Student: The target is a bacterial enoyl-CoA hydratase/isomerase family protein: MHQRSGPFFGQIEAGFGAVPGAGGIQHLSRLLGRGRAMEVILSSNDYDAELAERDGWVNRAIPQRELAEFVSALAHRLANFPEAGPVGIKRRINDVSLAPVADVRTDAALFQQTIREPRAQARTGELLEGGMQTRGELERDFGPALGRLKS

The starting minibinder is: GFDRDEIRKLVRIMFPDMDDEEEIEKMVNILSAALEAAENGDSSLAQLLLFMSELSQYSFFRFIYYN

Predicted complex (target, then binder):
């Protein structure tokens, strides 16, 4: 018998009727590319470790017993390299890939605007009531649960 | 394990624009404590969370695990 455990990924705001405001649009669009970010953010689907790796959300999904050794080996290798290279690379990739503050602020404002809409408030209330009645389902199957909301 | 010089290098790589030596040493102490906790069996998760929060801010590595 094999049971899978580990983190689940997803952007649930669309399911409530809101635009993600905490950086998800900016960061996931850069990380996943346009097509996968569109699917992830619009659908509020749940993604497991294997899908997260396949889509590029994470570099690797690693068996838990192997994680410490893998991370340690990578960290030791980076610490062995002459410092100027890795430092410069990190700085340049940051400059290319991090979102401008103004764009993040725009998304935060859209989140505030959309989450306050009457339908978004109603769906949030409905989910909380349903969650009290279907706790296990909501903890593991947010996408389907959000799709079943009537509001 | 990691010696302190290795940890300082990792901190400088994680935060390439951090010039304040006092701030760098604070981060070195934090990372060192997390790694020591992981070595003592307290939590490999604590070590992972520290690495994920500092290395994976869209700029380094993102790892997850499964059973």
């Amino acid at each position: 018998m094999h049971q899978r455990s580990g983190p689940f990924f997803g952007q649930i705001e669309a399911g409530f009727g809101a635009v993600p405001g905490a950086g998800g649009i900016q960061h996931l669009s850069r990380l996943l590319g346009r097509g996968r970010a569109m699917e992830v953010i619009l659908s509020s689907n749940d993604y497991d470790a294997e899908l997260a790796e396949r889509d590029g959300w994470v570099n690797r999904a690693i068996p838990q017993r192997e994680l410490a050794e893998f991370v340690s080996a990578l960290a030791h290798r980076l610490a062995n390299f002459p410092e100027a290279g890795p430092v410069g690379i990190k700085r340049r990739i940051n400059d290319v890939s991090l979102a401008p503050v103004a764009d993040v602020r725009t998304d935060a404002a859209l989140f505030q605007q959309t989450i306050r809409e009457p339908r978004a408030q109603a769906r949030t209330g409905e989910l909380l009531e349903g969650g009290m009645q279907t706790r296990g389902e909501l903890e593991r199957d947010f996408g389907p649960a959000l799709g079943r909301l009537k509001s | 394990g990691f010696d302190r010089d290795e940890i300082r290098k990792l901190v400088r790589i994680m935060f390439p624009d951090m010039d304040d030596e006092e701030e760098i040493e604070k981060m070195v102490n934090i990372l060192s404590a997390a790694l020591e906790a992981a070595e003592n069996g307290d939590s490999s998760l604590a070590q992972l969370l520290l690495f994920m929060s500092e290395l994976s801010q869209y700029s380094f590595f993102r790892f997850i695990y499964y059973n």

How does it sit?

Tutor: All structures and outcomes here are inferred from computed models of the interface, not measured. The binder's first helix lies against target A75, A79, E83 and P86, while its C-terminal strand pairs with the backbone of target R60, I62 and Q64. Each candidate carries substitutions in the template, the best binder so far.

Student: What about L10R, F61T, R62L and F63W? L10 touches target A75 and A79, F61 target L74 and L78, R62 target L31 and V58, and F63 target F70, V71 and L74.

Tutor: Computed binding goes down sharply, leaving no reliable pose. Disrupted hydrophobic packing is plausible, but no single substitution can be blamed.

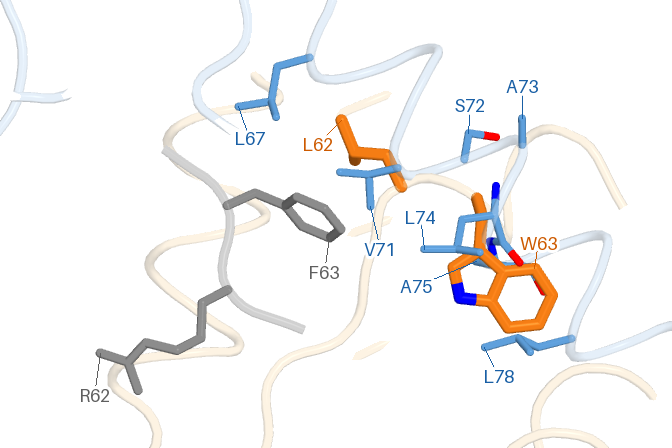
F63W and R62L overlaid on the template's pose near target V71 and L74, with old side chains gray, new ones orange and target residues blue. In every panel, a dashed line is a polar contact in that particular model; some don't hold up in repeat predictions, and the text doesn't count them.

Student: And R12N with P16D? R12 forms a salt bridge with target E83, and P16 rests against target K90 and R91.

Tutor: The predicted effect is strongly negative. The binder's placement becomes uncertain, perhaps because a charge pair and proline's rigidity disappear together.

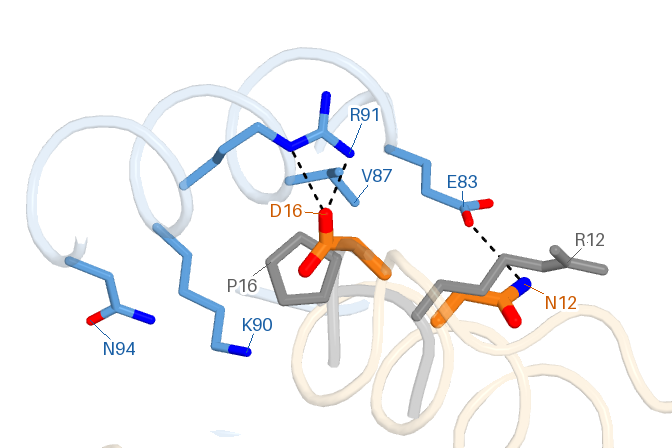
P16D and R12N with target E83, K90 and R91.

Student: F2S, R12M, D17N and N67E? F2 touches target S72, A75 and H76, R12 and D17 pair with target E83 and R91, and N67 hydrogen-bonds to target S5.

Tutor: The calculation heavily disfavors this candidate and finds no dependable pose. Removing an aromatic contact and both salt bridges may be too costly.

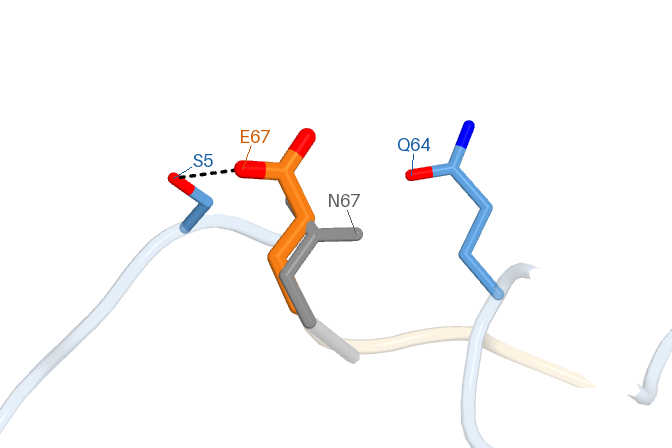
N67E with target S5 and Q64.

Student: How about R12P, M14E, F61Y and I64W? R12 and F61 sit as before, M14's backbone bonds to target K90, and I64 nestles among target P7, F9, A49, V58 and A61.

Tutor: The modelled interface deteriorates badly, and its contacts become unreliable. Proline may distort the helix, and tryptophan may overfill the pocket.

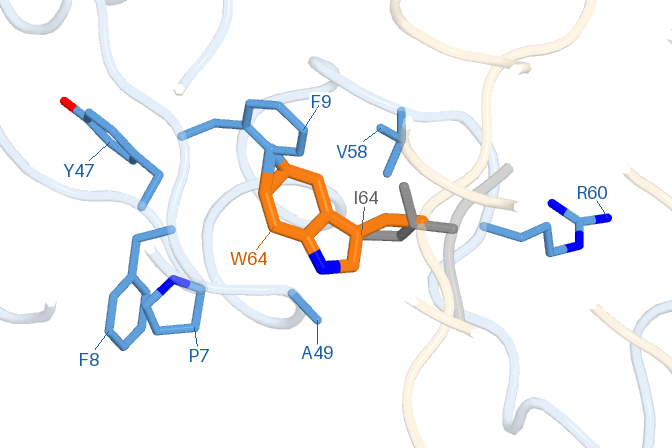
I64W with target F9, A49 and V58.

Student: I13Y and M14Y, where I13 touches target P86 and M14 bonds to target K90?

Tutor: They are predicted to impair binding severely. No trustworthy pose emerges, possibly because the rings crowd this helix face.

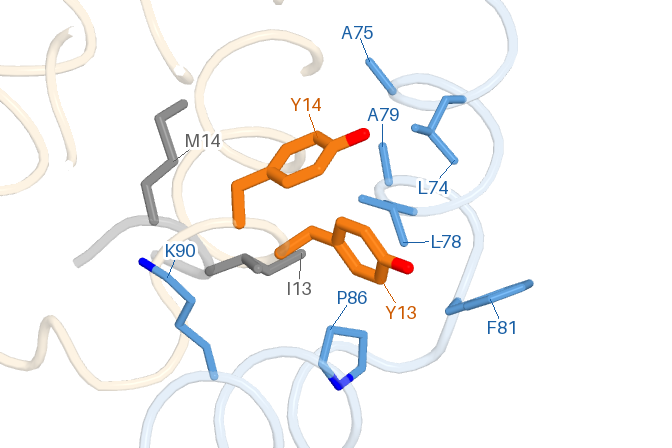
I13Y and M14Y overlaid on the template's pose near target L78, P86 and K90.

Student: R12M, Y58N, F61L and N67S? The old residues contact target E83, L98, the L74/L78 patch and S5, respectively.

Tutor: Computed binding goes down. All the replacements merely graze the target, so the lost salt bridge and aromatic packing probably contribute.

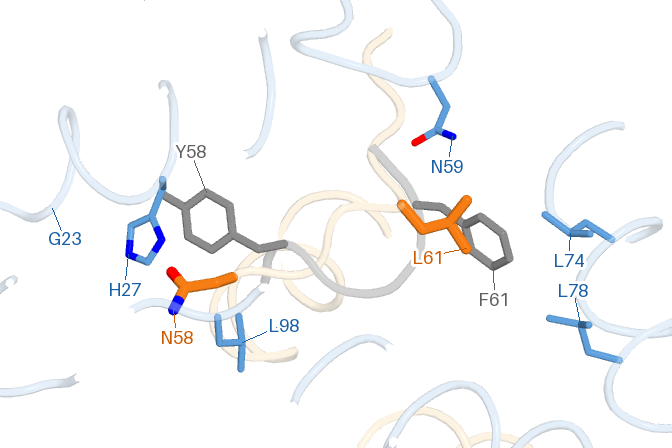
Y58N and F61L with target L74, L78 and L98.

Student: What of L50F and F60L? L50 has no steady target contact, while F60 lies against target L78 and K90.

Tutor: The modelled interface improves, and this becomes the template. L60 keeps only target K90, F50 makes no steady contact, and binder Q57 gains target H27. A smaller side chain may let the loop settle, though the contacts don't clearly explain the gain.

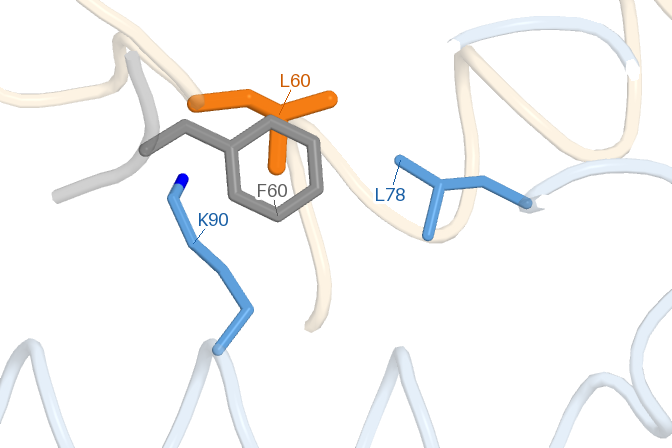
F60L with target L78 and K90.

Student: L10Y with R12N? L10 sits against target A75 and A79, and R12 pairs with target E83.

Tutor: Computed binding falls steeply, with no credible pose. Tyrosine may be too large there, and asparagine cannot keep the salt bridge.

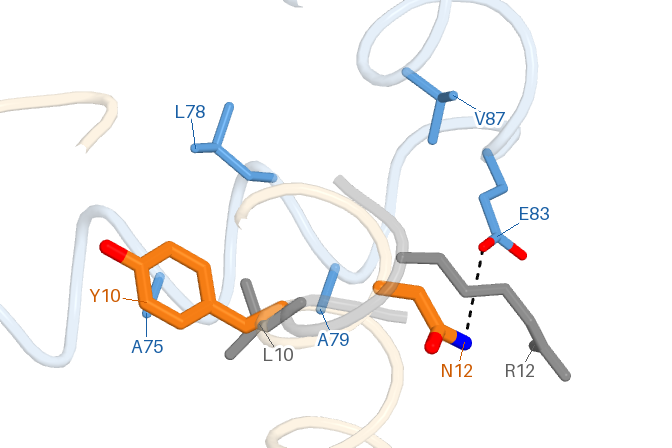
L10Y and R12N with target A75, A79 and E83.

Student: S43F, Y58G, R62N and I64T? S43 has no steady contact, Y58's backbone now bonds to target K90, R62 touches target L31 and V58, and I64 occupies the pocket by target F9.

Tutor: The predicted effect is positive, and all four carry forward. N62 adds a hydrogen bond to target W57's backbone, and T64 preserves the pocket contacts and strand pairing. F43 and G58 make little or no contact, but binder S56 and S59 gain backbone bonds to target K90 and N59. Glycine's flexibility may permit that rearrangement.

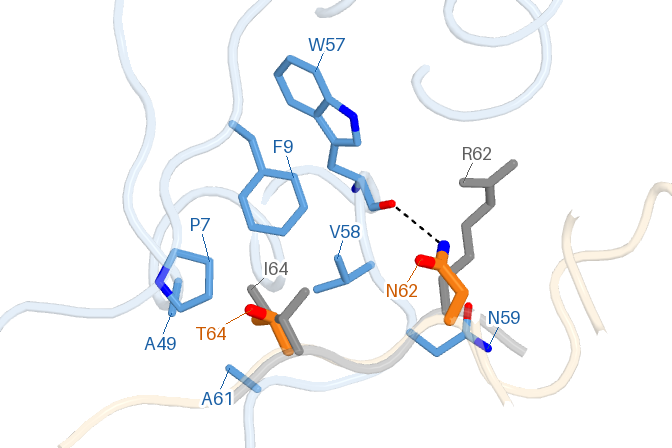
I64T and R62N with target F9, W57 and V58.

Student: Then I13Q and N62L? I13 touches target L78 and P86, and N62 has that bond to target W57.

Tutor: The pair is strongly disfavored by the calculation, and the pose is uncertain. Glutamine probably suits the nonpolar patch poorly, and leucine's side chain cannot hydrogen-bond.

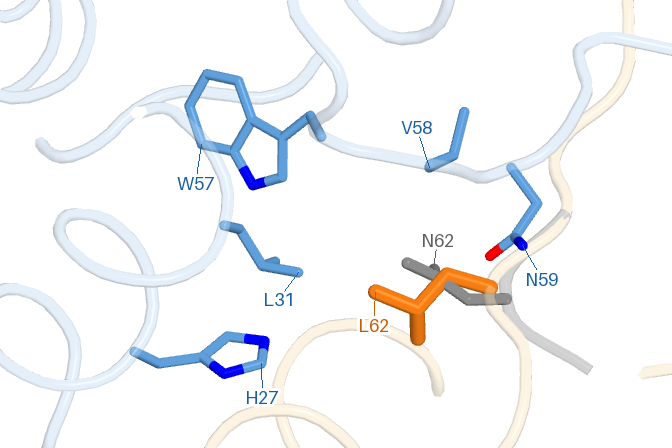
N62L with target W57, V58 and N59.

Student: I13K, L49M, G58P and L60M? I13 and L60 touch target L78, L49 meets target V71, and G58 grazes target K90.

Tutor: Predicted binding drops a long way, without a reliable placement. Burying a charge or stiffening the loop could be responsible.

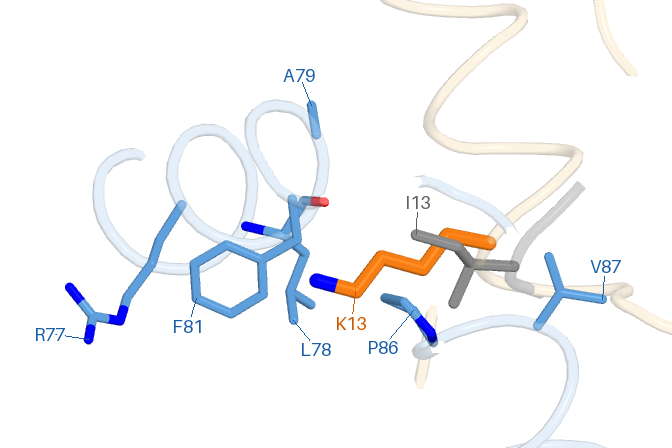
I13K overlaid on the template's pose near target L78 and P86.

Student: What about A38L and S44E, where neither old residue steadily touches the target?

Tutor: Computed binding goes up, and both enter the template. L38 reaches target L67, A68 and V71, while E44 makes no steady contact. Binder K9 and L10 also gain contacts. Leucine covering a hydrophobic patch beyond alanine's reach is a likely reason, though its effect isn't isolated.

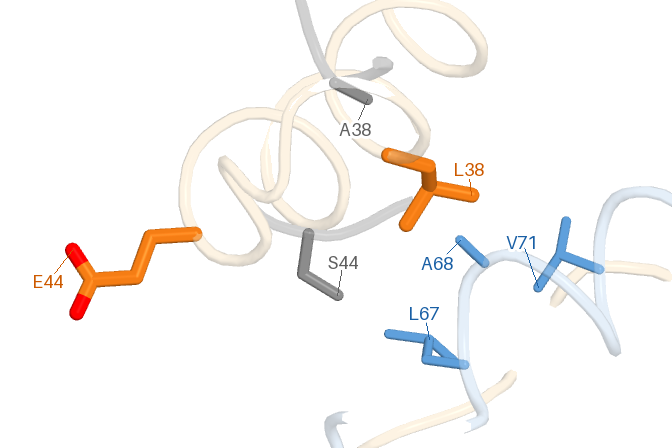
A38L and S44E near target L67, A68 and V71, with the old binder overlaid on the new pose.

Student: F43S, L60F, N62F and T64V? F43 now touches target Q64 and L67, L60 target L74, N62 target W57, and T64 the pocket.

Tutor: The modelled interface deteriorates. V64 keeps the pocket contacts and F60 meets target L78 and K90, but S43 only brushes its neighbors and F62 loses the bond to target W57. Those losses may explain it.

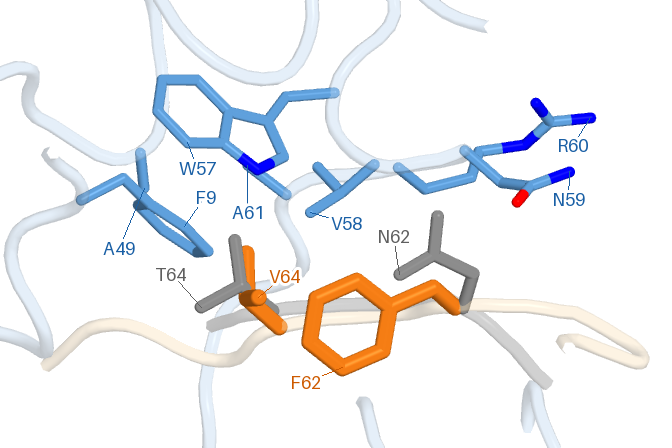
T64V and N62F with target F9, W57 and V58.

Student: R12K, L38M, G58N and Y66M? R12 pairs with target E83, L38 covers its patch, G58 grazes target H27 and L31, and Y66 spans target R4, A49 and A61 through P63.

Tutor: These are predicted to impair binding. M38 keeps the patch and N58 skims target K90, but K12 loses the salt bridge and M66 loses target R4 and A49. Arginine's reach and tyrosine's broad ring may both matter.

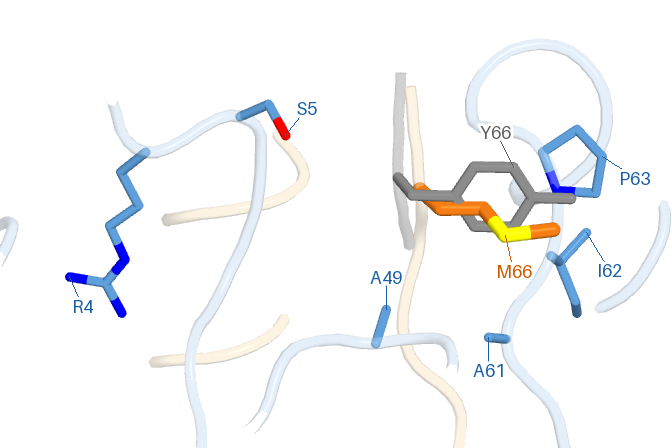
Y66M with target R4, A49 and P63.

Student: L35F and S59Q? L35 brushes target V71, and S59's backbone bonds to target N59.

Tutor: Computed binding is about unchanged, so the template stays. F35 reaches target A75 and Q59 hydrogen-bonds to target K90, but binder G1, I13 and M14 lose contacts, perhaps offsetting the gains.

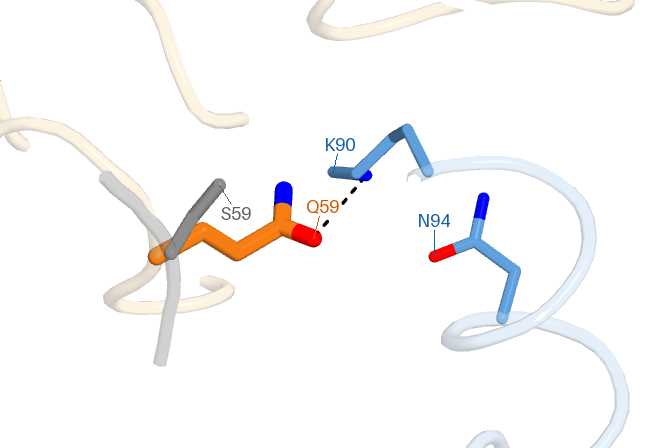
S59Q with target K90 and N94.

Student: L38F and T64D? L38 touches target L67, A68 and V71, and T64 target F9, A49, V58 and A61.

Tutor: The predicted effect is very negative. F38 loses target A68, and D64 loses target F9 and A49 despite retaining strand pairing. A charge probably suits this nonpolar pocket poorly, though phenylalanine may share the blame.

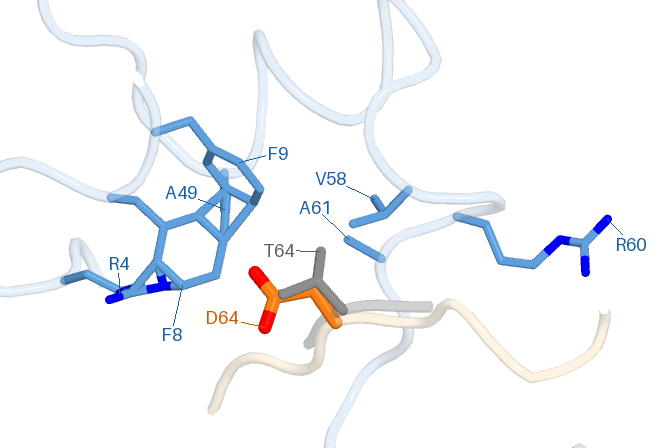
T64D with target F9, A49, V58 and A61.

Student: Which design comes out best?

Tutor: The one carrying A38L, S43F, S44E, L50F, Y58G, F60L, R62N and I64T, whose interface is confidently modelled and whose predicted binding is far better than the start's: GFDRDEIRKLVRIMFPDMDDEEEIEKMVNILSAALEALENGDFELAQLLFFMSELSQGSLFNFTYYN

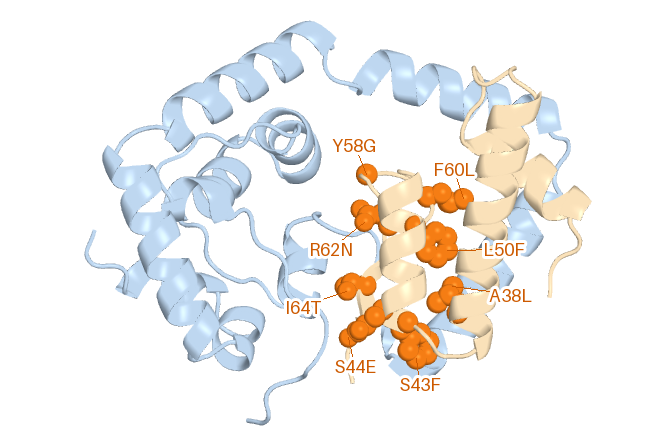
The final complex, with the target pale blue, the binder pale orange and substituted side chains as orange spheres.

Student: So what does this target want?

Tutor: The predictions favor a binder strand paired along target N59 to Q64, with hydrogen-bonding asparagine at binder position 62, aromatic F63 and Y66, and an uncharged, branched threonine or isoleucine at 64. In the preceding loop they favor G58, L60 and F61. Against the target's helices they favor hydrophobic binder F2, L10, I13, L38 and F43, with R12 and D17 pairing with target E83 and R91.

They disfavor candidates that put charge or large rings at binder positions 10, 13 or 64, or give up R12's salt bridge. Because the substitutions come in groups, each of these preferences remains an inference.